Interviewer: The target is a MerR-family transcriptional regulator from Actinomycetes: MSEEQIIACALGGDEQADRTEQWRRLLTTAIRSEPVREGIRFVLPVEMSGQIATLAVAEQRCCPFFDFTLRLADGRLAFEVRAPAQAATLVADLFGT

The starting antibody Fv, numbered sequentially along each chain, is: VH: EVKLEESGGGLVQPGGSMKLSCVASGFTYTYPYMNWVRQSPEKGLEWVAEISNVGDEVGTHYAESVKGRFTISRDDSKSSVYLQMNNLRPEDTGIYYCTRDDDGPFAYWGQGTLVTVSA VL: DIVLTQSPASLAVSLGQRATISCRASESVYKFFQNQLNWFQQKPGQPPKLLIYSASNLASGVPARFSGSGSGTDFSLNIHPMEEDDIAMYFCQQIAEPPFTFGGGTKLEIK

Folding the sequences together gives this model.
Amino acid sequence: MSEEQIIACALGGDEQADRTEQWRRLLTTAIRSEPVREGIRFVLPVEMSGQIATLAVAEQRCCPFFDFTLRLADGRLAFEVRAPAQAATLVADLFGT
Amino acid sequence: EVKLEESGGGLVQPGGSMKLSCVASGFTYTYPYMNWVRQSPEKGLEWVAEISNVGDEVGTHYAESVKGRFTISRDDSKSSVYLQMNNLRPEDTGIYYCTRDDDGPFAYWGQGTLVTVSA
Amino acid sequence: DIVLTQSPASLAVSLGQRATISCRASESVYKFFQNQLNWFQQKPGQPPKLLIYSASNLASGVPARFSGSGSGTDFSLNIHPMEEDDIAMYFCQQIAEPPFTFGGGTKLEIK
């Protein structure tokens, strides 16, 4: 017997709109943006790493099913966000798909 | 001084093969995205192929017109990108540029190498 | 494939005046909070040079007289004031999805 994963996020409507704008402000200057398996990859200047990490921590507290990867290499930040298929609408809303 | 230098172009008959090389120098880091773009009077600028090395994954993408005939590859230890071209056609004729991202996409271009496919 | 249509094909502008070049995409190039549309300058015998990326971001070392605007499917490159160094071909490119396609180019001359 498998247990169903409960997908829940603590953000309400106004809070989600604010969070989407926070992500937009950070991600709008990415050098590259592309879909990846189960998520999205953004390539940003490495200097963005602190701000991205801070917001990712806050996001994961509200939406614990987000899987964030930050790879600092080659003078750039590769930022990836992945989530289960049940969260696809929220990913689209929060990360501009 | 930052530089991309293509080589390996020349005259080849239809159905022939050719391998292009691009050597990058003066860059502090190997960048994850490298591309080949070609240019001809008839078709203008035409993207050919991309190779990426982001995280532990190598990705490749090709224009439909070259898929199955061309192979992009990279050797980061030599700061090099390659384009193996097989079963060449007259419509593959053009100047082939190697490009690299930096603080913007397609930020650096080499001077190009001429490929002429003619009987 | 996303087709990019540039207009005009050729444009002559007096020194000091404004040059405006248009690029229209067959479908939206807006993805992941970015208009994935780039602009390049090419002078005879040289490779293309990146001017603008993501519709409006000025590339490093490009003079502030270049600017980009637009969203979705309709984009413009503006040059003001026009200088003699700006005589070139100009191309738009989308990178919203492969294949990454280019516009047909616009020849810019001094009137």
């Amino acid at each position: 017997m498998s247990e169903e994963q409960i997908i829940a996020c603590a953000l309400g409507g106004d809070e989600q709109a604010d969070r989407t704008e926070q992500w937009r402000r950070l991600l709008t200057t990415a050098i590259r943006s592309e879909p990846v398996r189960e998520g999205i990859r953004f390539v940003l200047p490495v200097e963005m790493s602190g701000q991205i990490a801070t917001l990712a921590v806050a996001e994961q507290r509200c939406c614990p099913f987000f899987d964030f990867t930050l790879r600092l290499a080659d003078g750039r930040l590769a930022f990836e966000v992945r989530a289960p298929a049940q969260a696809a609408t929220l990913v689209a809303d929060l990360f501009g798909t | 001084e930052v530089k991309l230098e293509e080589s390996g172009g020349g005259l080849v008959q239809p159905g022939g093969s050719m391998k292009l090389s691009c050597v990058a120098s003066g860059f502090t880091y190997t960048y994850p995205y490298m591309n080949w773009v070609r240019q001809s009077p008839e078709k203008g600028l035409e993207w050919v192929a991309e190779i990426s090395n982001v995280g532990d994954e190598v990705g490749t993408h090709y224009a439909e017109s070259v898929k199955g005939r061309f192979t992009i590859s990279r050797d980061d230890s030599k700061s090099s990108v390659y384009l193996q071209m097989n079963n060449l056609r007259p419509e593959d004729t053009g100047i082939y540029y190697c490009t690299r991202d930096d603080d913007g996409p397609f930020a650096y271009w080499g001077q190009g190498t001429l490929v002429t496919v003619s009987a | 494939d996303i087709v990019l249509t540039q207009s005009p094909a050729s444009l002559a502008v007096s020194l000091g005046q404004r040059a405006t070049i248009s690029c229209r995409a067959s479908e939206s190039v807006y993805k992941f909070f970015q208009n994935q549309l780039n602009w390049f300058q090419q002078k005879p015998g040289q490779p293309p040079k990146l001017l603008i990326y993501s519709a409006s971001n000025l590339a490093s070392g490009v003079p502030a007289r270049f600017s980009g605007s637009g969203s979705g499917t309709d984009f413009s490159l503006n040059i003001h004031p026009m200088e003699e160094d700006d005589i070139a071909m100009y191309f738009c490119q989308q990178i919203a999805e492969p294949p990454f396609t280019f516009g047909g180019g616009t020849k810019l001359e001094i009137k």

Designer: Every structure and outcome here is a model's prediction, and none has been checked by experiment.

Interviewer: What happens with VH Y33E in CDR-H1, together with VL Y53R in the framework?

Designer: The mutant ranks about level with the starting design, which remains our reference. VH Tyr33 lies against target Arg32, Glu34 and Val43 and hydrogen-bonds to Glu34. Glutamate keeps the Arg32 contact and forms a salt bridge with target Arg41, but gives up the rest and puts a negative charge near Glu34.

VL Arg53 adds a hydrogen bond to the backbone of target Ala30, and nearby CDR-H1 contacts shift around target Asp74 and Arg76. Gains and losses may cancel, though the substitutions can't be judged separately.

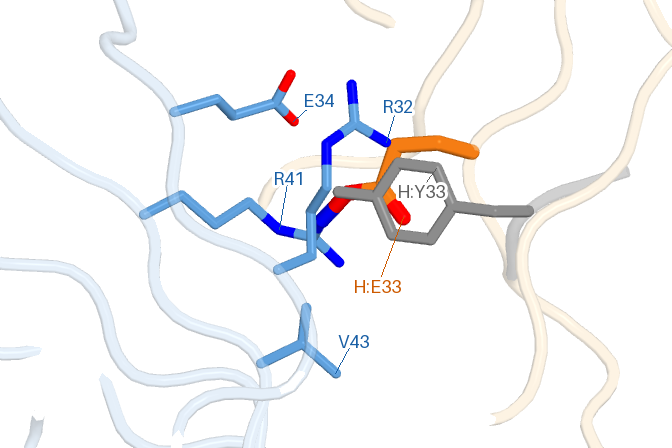
VH Y33E is shown with target Arg32, Glu34, Arg41 and Val43, with the old side chain gray, the new one orange and the target's residues blue. In every panel, a dashed line is a polar contact in that particular model; some don't hold up in repeat predictions, and the text doesn't count them.

Interviewer: How about VL I95L, in CDR-L3?

Designer: The prediction is essentially unchanged. Both isoleucine and leucine only graze target Arg32, so moving the branch of the side chain alters little.

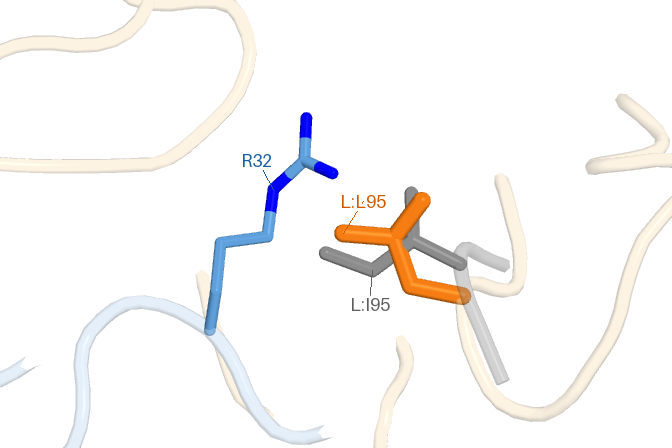
VL I95L is shown beside target Arg32.

Interviewer: And VH Y33G combined with VH D102Y, in CDR-H3?

Designer: That is a predicted loss. Glycine removes the ring and its hydrogen bond to target Glu34, leaving only a faint contact with Arg32. VH Tyr102 keeps the backbone hydrogen bond that aspartate makes with target Arg76. The missing ring seems the likelier cause, but either substitution could contribute.

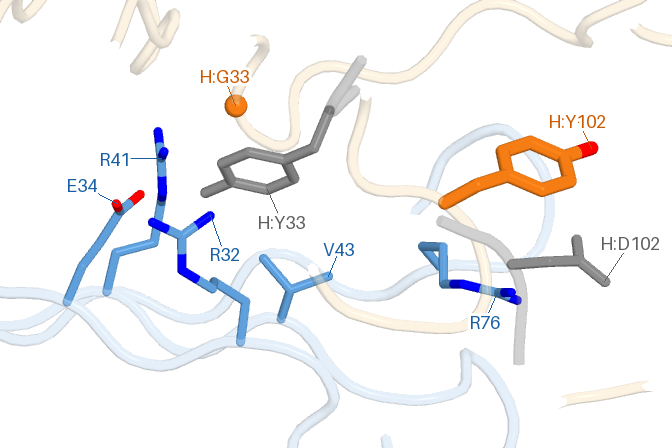
VH Y33G and D102Y are shown with target Arg32, Glu34, Arg41, Val43 and Arg76.

Interviewer: What about VH V54N in CDR-H2, with VL F100L in CDR-L3?

Designer: This mutant ranks lower than the reference. Like valine, VH Asn54 rests against target Arg41, and it adds a hydrogen bond to target Glu80. VL Leu100 loses phenylalanine's marginal contact with target Arg32. A polar group must shed water to enter an interface, so the new bond may not repay its cost, although the VL substitution could also be responsible.

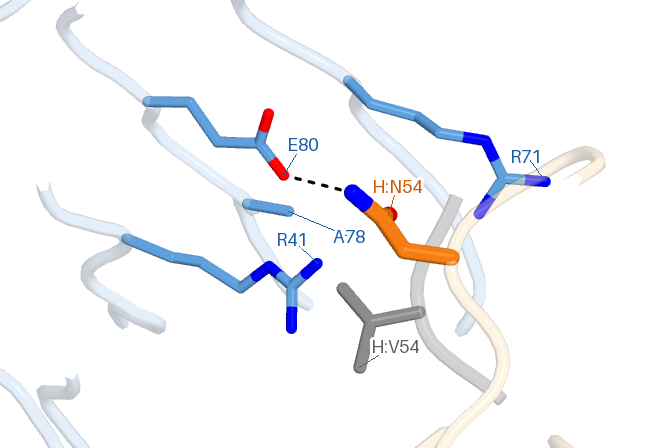
VH V54N is shown with target Arg41, Arg71, Ala78 and Glu80.

Interviewer: What does VH Y29K do, in CDR-H1?

Designer: It brings neither a predicted gain nor a loss. Tyrosine lies against Asp74 and Gly75 in a target loop, while lysine touches only Asp74. Despite the opposite charges, no salt bridge appears. The ring seems dispensable here.

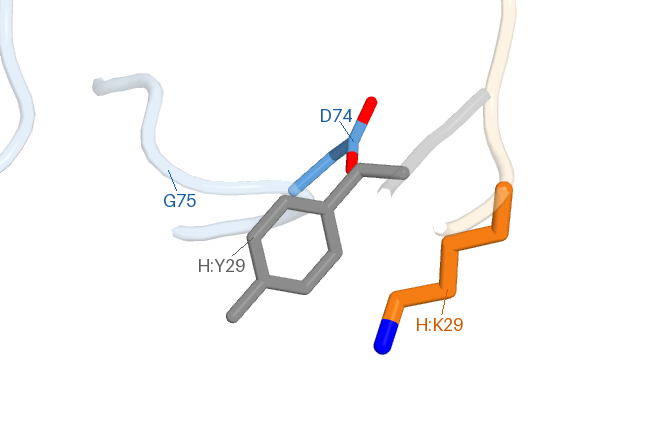
VH Y29K is shown beside target Asp74 and Gly75.

Interviewer: And VL I95Y?

Designer: It ranks about the same. Isoleucine's glancing contact with target Arg32 disappears, and tyrosine finds no lasting partner. Taken with the leucine result, this suggests that the position contributes little.

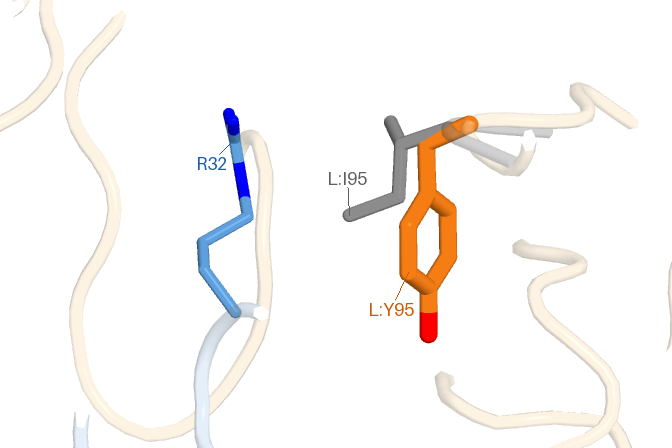
VL I95Y is shown near target Arg32.

Interviewer: How does VH D101R, in CDR-H3, fare?

Designer: By the model, it is far less likely to bind. VH Asp101 forms a salt bridge with target Arg32, as does VH Glu50. Arginine replaces that aspartate with a larger, positive side chain, which would plausibly repel its former partner. The model can't place the mutant reliably, so this reading rests on the reference's contacts.

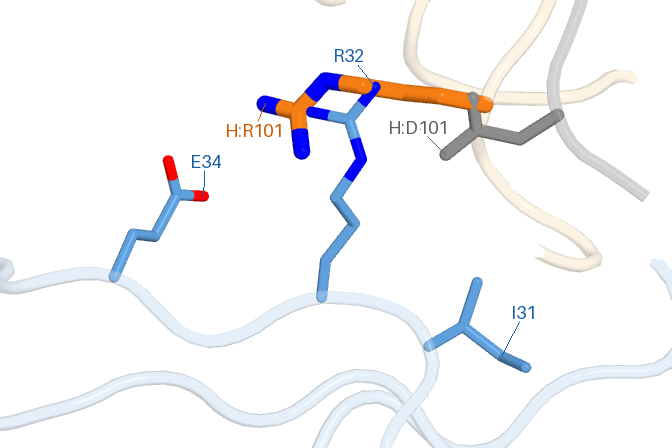
VH D101R is laid onto the reference's pose, beside target Ile31, Arg32 and Glu34.

Interviewer: What about VL S54G, in CDR-L2?

Designer: The ranking holds steady. Neither serine nor glycine makes a persistent contact with the target, so there is apparently little to lose by removing the side chain.

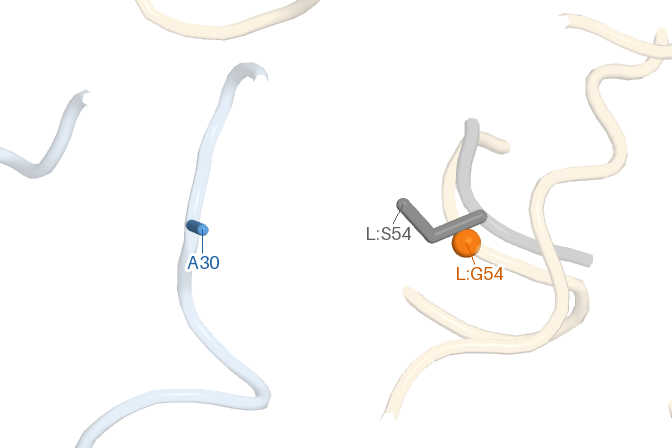
VL S54G is shown with target Ala30.

Interviewer: And VL F33D, in CDR-L1?

Designer: The predicted loss is large. VL Phe33 nestles among target Thr20, Trp23, Arg24, Leu27, Phe95 and Gly96, a mostly helical patch rich in nonpolar surface, and makes a backbone hydrogen bond with target Thr28. Aspartate retains only Arg24, now through a salt bridge. That charge pair apparently can't replace a ring covering a hydrophobic surface.

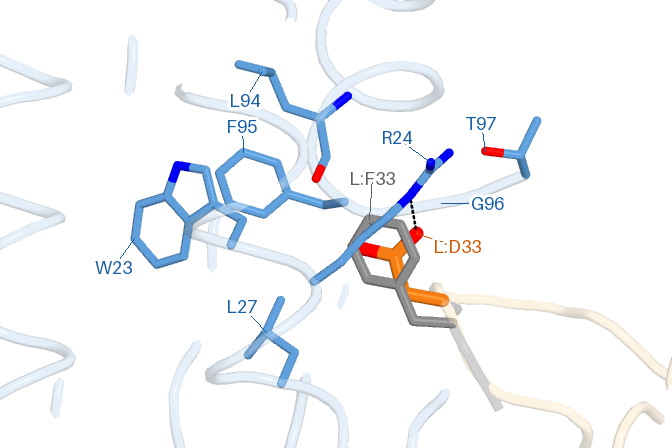
VL F33D is shown with target Trp23, Arg24, Leu27 and Leu94 through Thr97.

Interviewer: What happens next door, with VL Q34K?

Designer: That is a predicted gain, and the mutant becomes the reference. Glutamine hydrogen-bonds to target Ser33 and to the backbone at Thr28 and Ala30. Lysine keeps the backbone bonds and still lies along Thr28, but loses the Ser33 bond and the close fit against Ala30. Elsewhere, VH Asp101 gains contact with target Ile31, while VH Asp102 loses its bond to target Arg76.

Lysine's charged amino group may suit the backbone carbonyl oxygens better than a neutral amide does, though the contacts alone don't settle it.

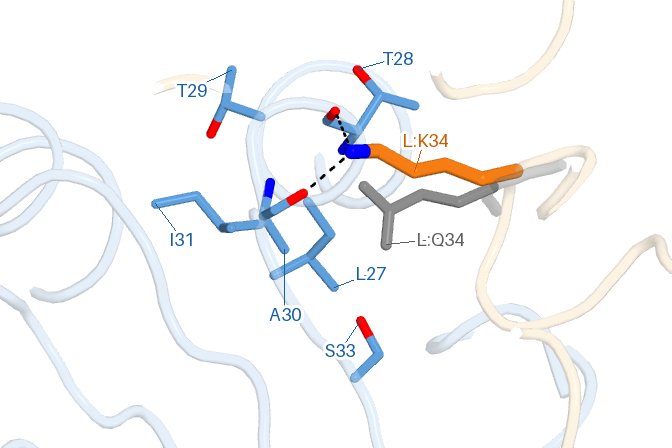
VL Q34K is shown with target Leu27 through Ile31 and Ser33.

Interviewer: With that lysine carried forward, what does VL F32L do in the same loop?

Designer: It ranks lower. VL Phe32 spans target Ser33, Glu34, Pro35, Ile40, Phe42 and Thr97, and its backbone hydrogen-bonds to that of target Gly96. Leucine keeps only Ser33 and Phe42. Neighbouring VL Phe33 gains contact with target Thr28 but loses Thr20 and Trp23, and VH Asp101 no longer meets target Ile31. Being hydrophobic seems insufficient here: a broad ring may both fill the site and position its neighbour.

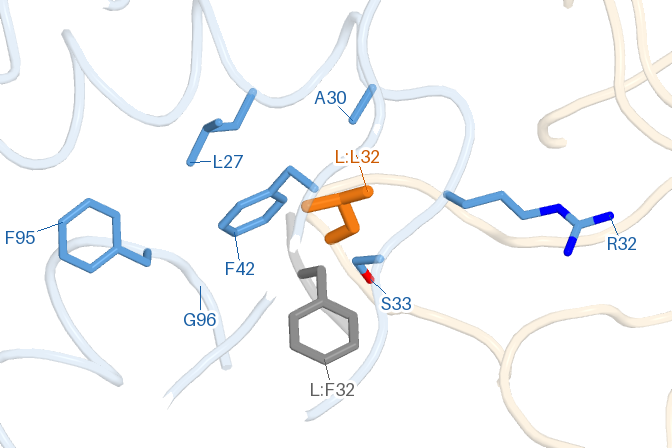
VL F32L is shown with target residues including Ser33, Phe42, Phe95 and Gly96.

Interviewer: How about VL F32Y, together with VH T30P in CDR-H1?

Designer: The pair ranks higher, so both substitutions enter the reference. VL Tyr32 preserves phenylalanine's contacts, including the backbone bond, except for the one with target Pro35. VH Pro30 settles against target Asp74, which threonine only brushes. Proline restricts the backbone and might steady its loop, while tyrosine keeps the aromatic shape. Neither is tried alone, so the credit can't be assigned.

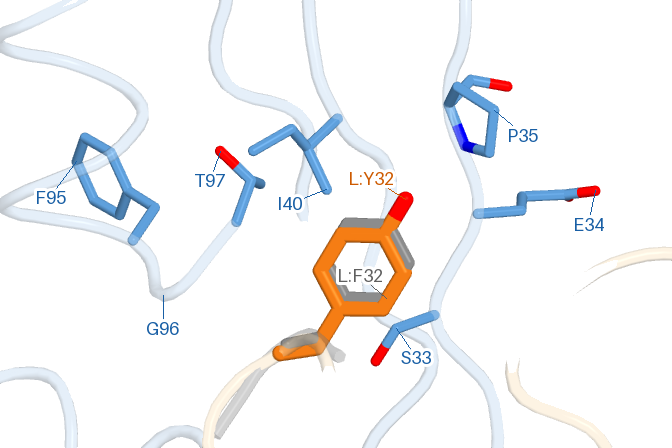
VL F32Y is shown with target Ser33, Glu34, Pro35, Ile40 and Phe95 through Thr97.

Interviewer: And VH V54F?

Designer: The model rates it more likely to bind, making it the new reference. Valine touches only target Arg41, whereas phenylalanine also reaches Val43 and Ala78 on the target's strands. Covering those nonpolar side chains is a plausible source of the gain. Asparagine at this position, in the earlier pair, doesn't make those contacts.

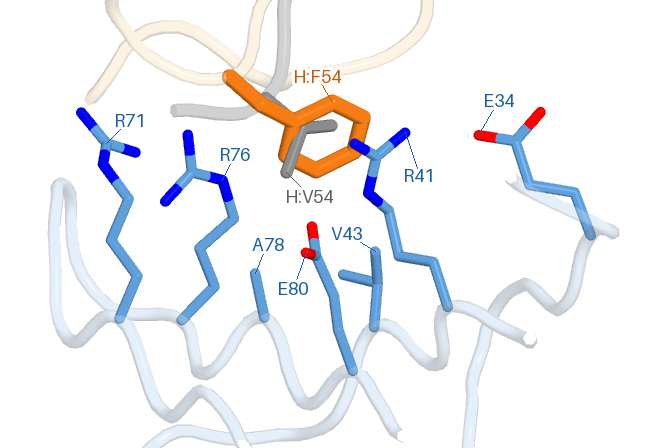
VH V54F is shown with target residues including Arg41, Val43, Ala78 and Glu80.

Interviewer: What does VH Y33S do on that background?

Designer: It ranks far lower. Serine holds none of tyrosine's contacts with target Arg32, Glu34 and Val43. VH Glu57 also loses its salt bridge to target Arg41, along with its proximity to the like-charged target Glu80.

Serine has a hydroxyl but probably lacks the reach. That fits the loss in the glycine-containing mutant. It also fits the level result with the longer glutamate, which still reaches the target, though both of those mutants carry another substitution.

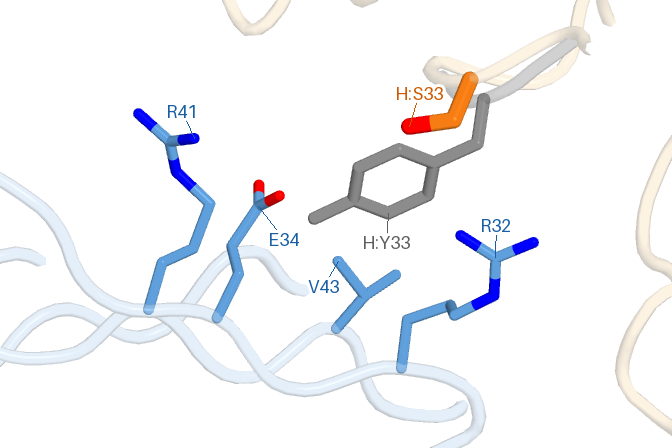
VH Y33S is shown with target Arg32, Glu34, Arg41 and Val43.

Interviewer: What about VH G104S, in CDR-H3?

Designer: There is no appreciable predicted change, and the reference keeps glycine. Either residue just skims target Ile31, and the added hydroxyl finds no partner on the target.

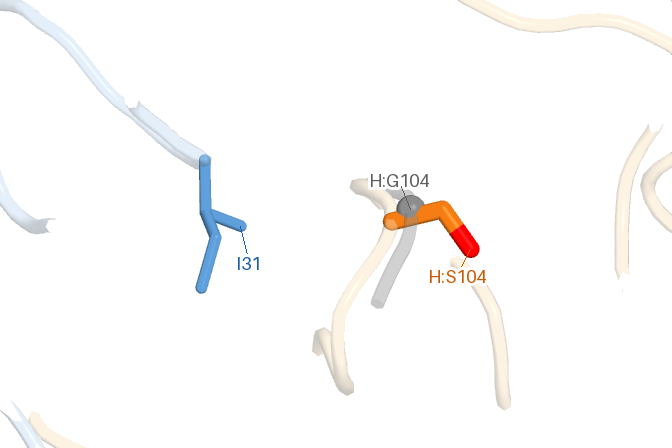
VH G104S is shown beside target Ile31.

Interviewer: And VH S52N, in CDR-H2?

Designer: It ranks alongside the reference and isn't kept. Serine has no regular contact with the target, and asparagine only lightly meets target Glu34 and Arg41. The salt bridge to Arg41 passes from VH Glu57 to VH Asp56, and VH Glu57 no longer sits near target Glu80. This looks like an even exchange of acidic partners.

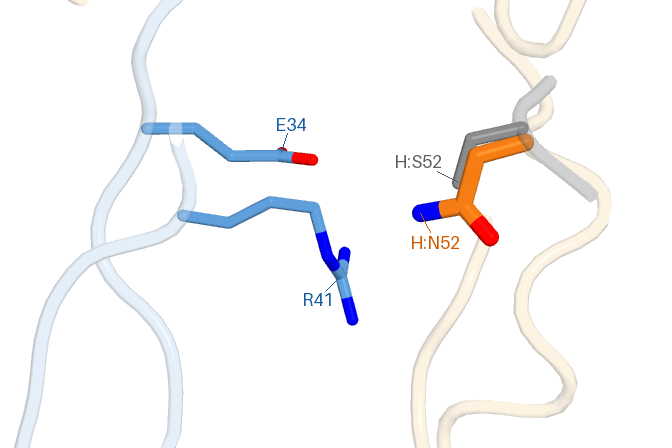
VH S52N is shown with target Glu34 and Arg41.

Interviewer: Which design comes out best overall?

Designer: The one carrying VH T30P and V54F with VL F32Y and Q34K. It ranks far higher than the start, and the model is confident about its interface. Its sequence is: VH: EVKLEESGGGLVQPGGSMKLSCVASGFTYPYPYMNWVRQSPEKGLEWVAEISNFGDEVGTHYAESVKGRFTISRDDSKSSVYLQMNNLRPEDTGIYYCTRDDDGPFAYWGQGTLVTVSA VL: DIVLTQSPASLAVSLGQRATISCRASESVYKYFKNQLNWFQQKPGQPPKLLIYSASNLASGVPARFSGSGSGTDFSLNIHPMEEDDIAMYFCQQIAEPPFTFGGGTKLEIK

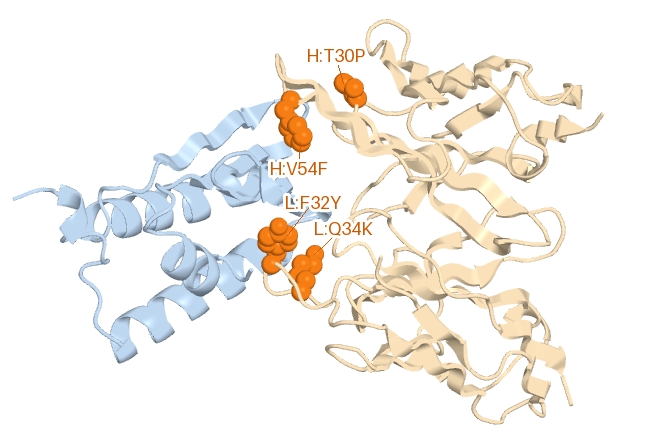
The whole final complex is shown with the target pale blue, the binder pale orange and the side chains that differ from the start as orange spheres.

Interviewer: So what does this target want from a binder?

Designer: The predictions favor adjacent aromatic rings in CDR-L1. VL Phe33 covers the patch around target Trp23, Leu27 and Phe95, while tyrosine or phenylalanine at VL position 32 reaches target Ile40 and Phe42. Beside them, VL Lys34 is preferred to glutamine for bonding to the target backbone at Thr28 and Ala30.

In VH, they favor Tyr33 against target Arg32, Glu34 and Val43, and Phe54 over target Arg41, Val43 and Ala78. Acidic side chains meet the target's arginines: VH Asp101 and Glu50 pair with Arg32, and VH Glu57 with Arg41, though only Asp101 is probed by substitution. VH Pro30 fits against target Asp74, with support only as part of a pair.

The predictions argue against reversing the charge at VH position 101, shrinking VH Tyr33 to a very small residue, or trading the CDR-L1 rings for leucine at VL position 32 or aspartate at 33. The substitutions tried at the fringe, at VH positions 29, 52 and 104 and VL positions 54 and 95, make little difference to predicted binding.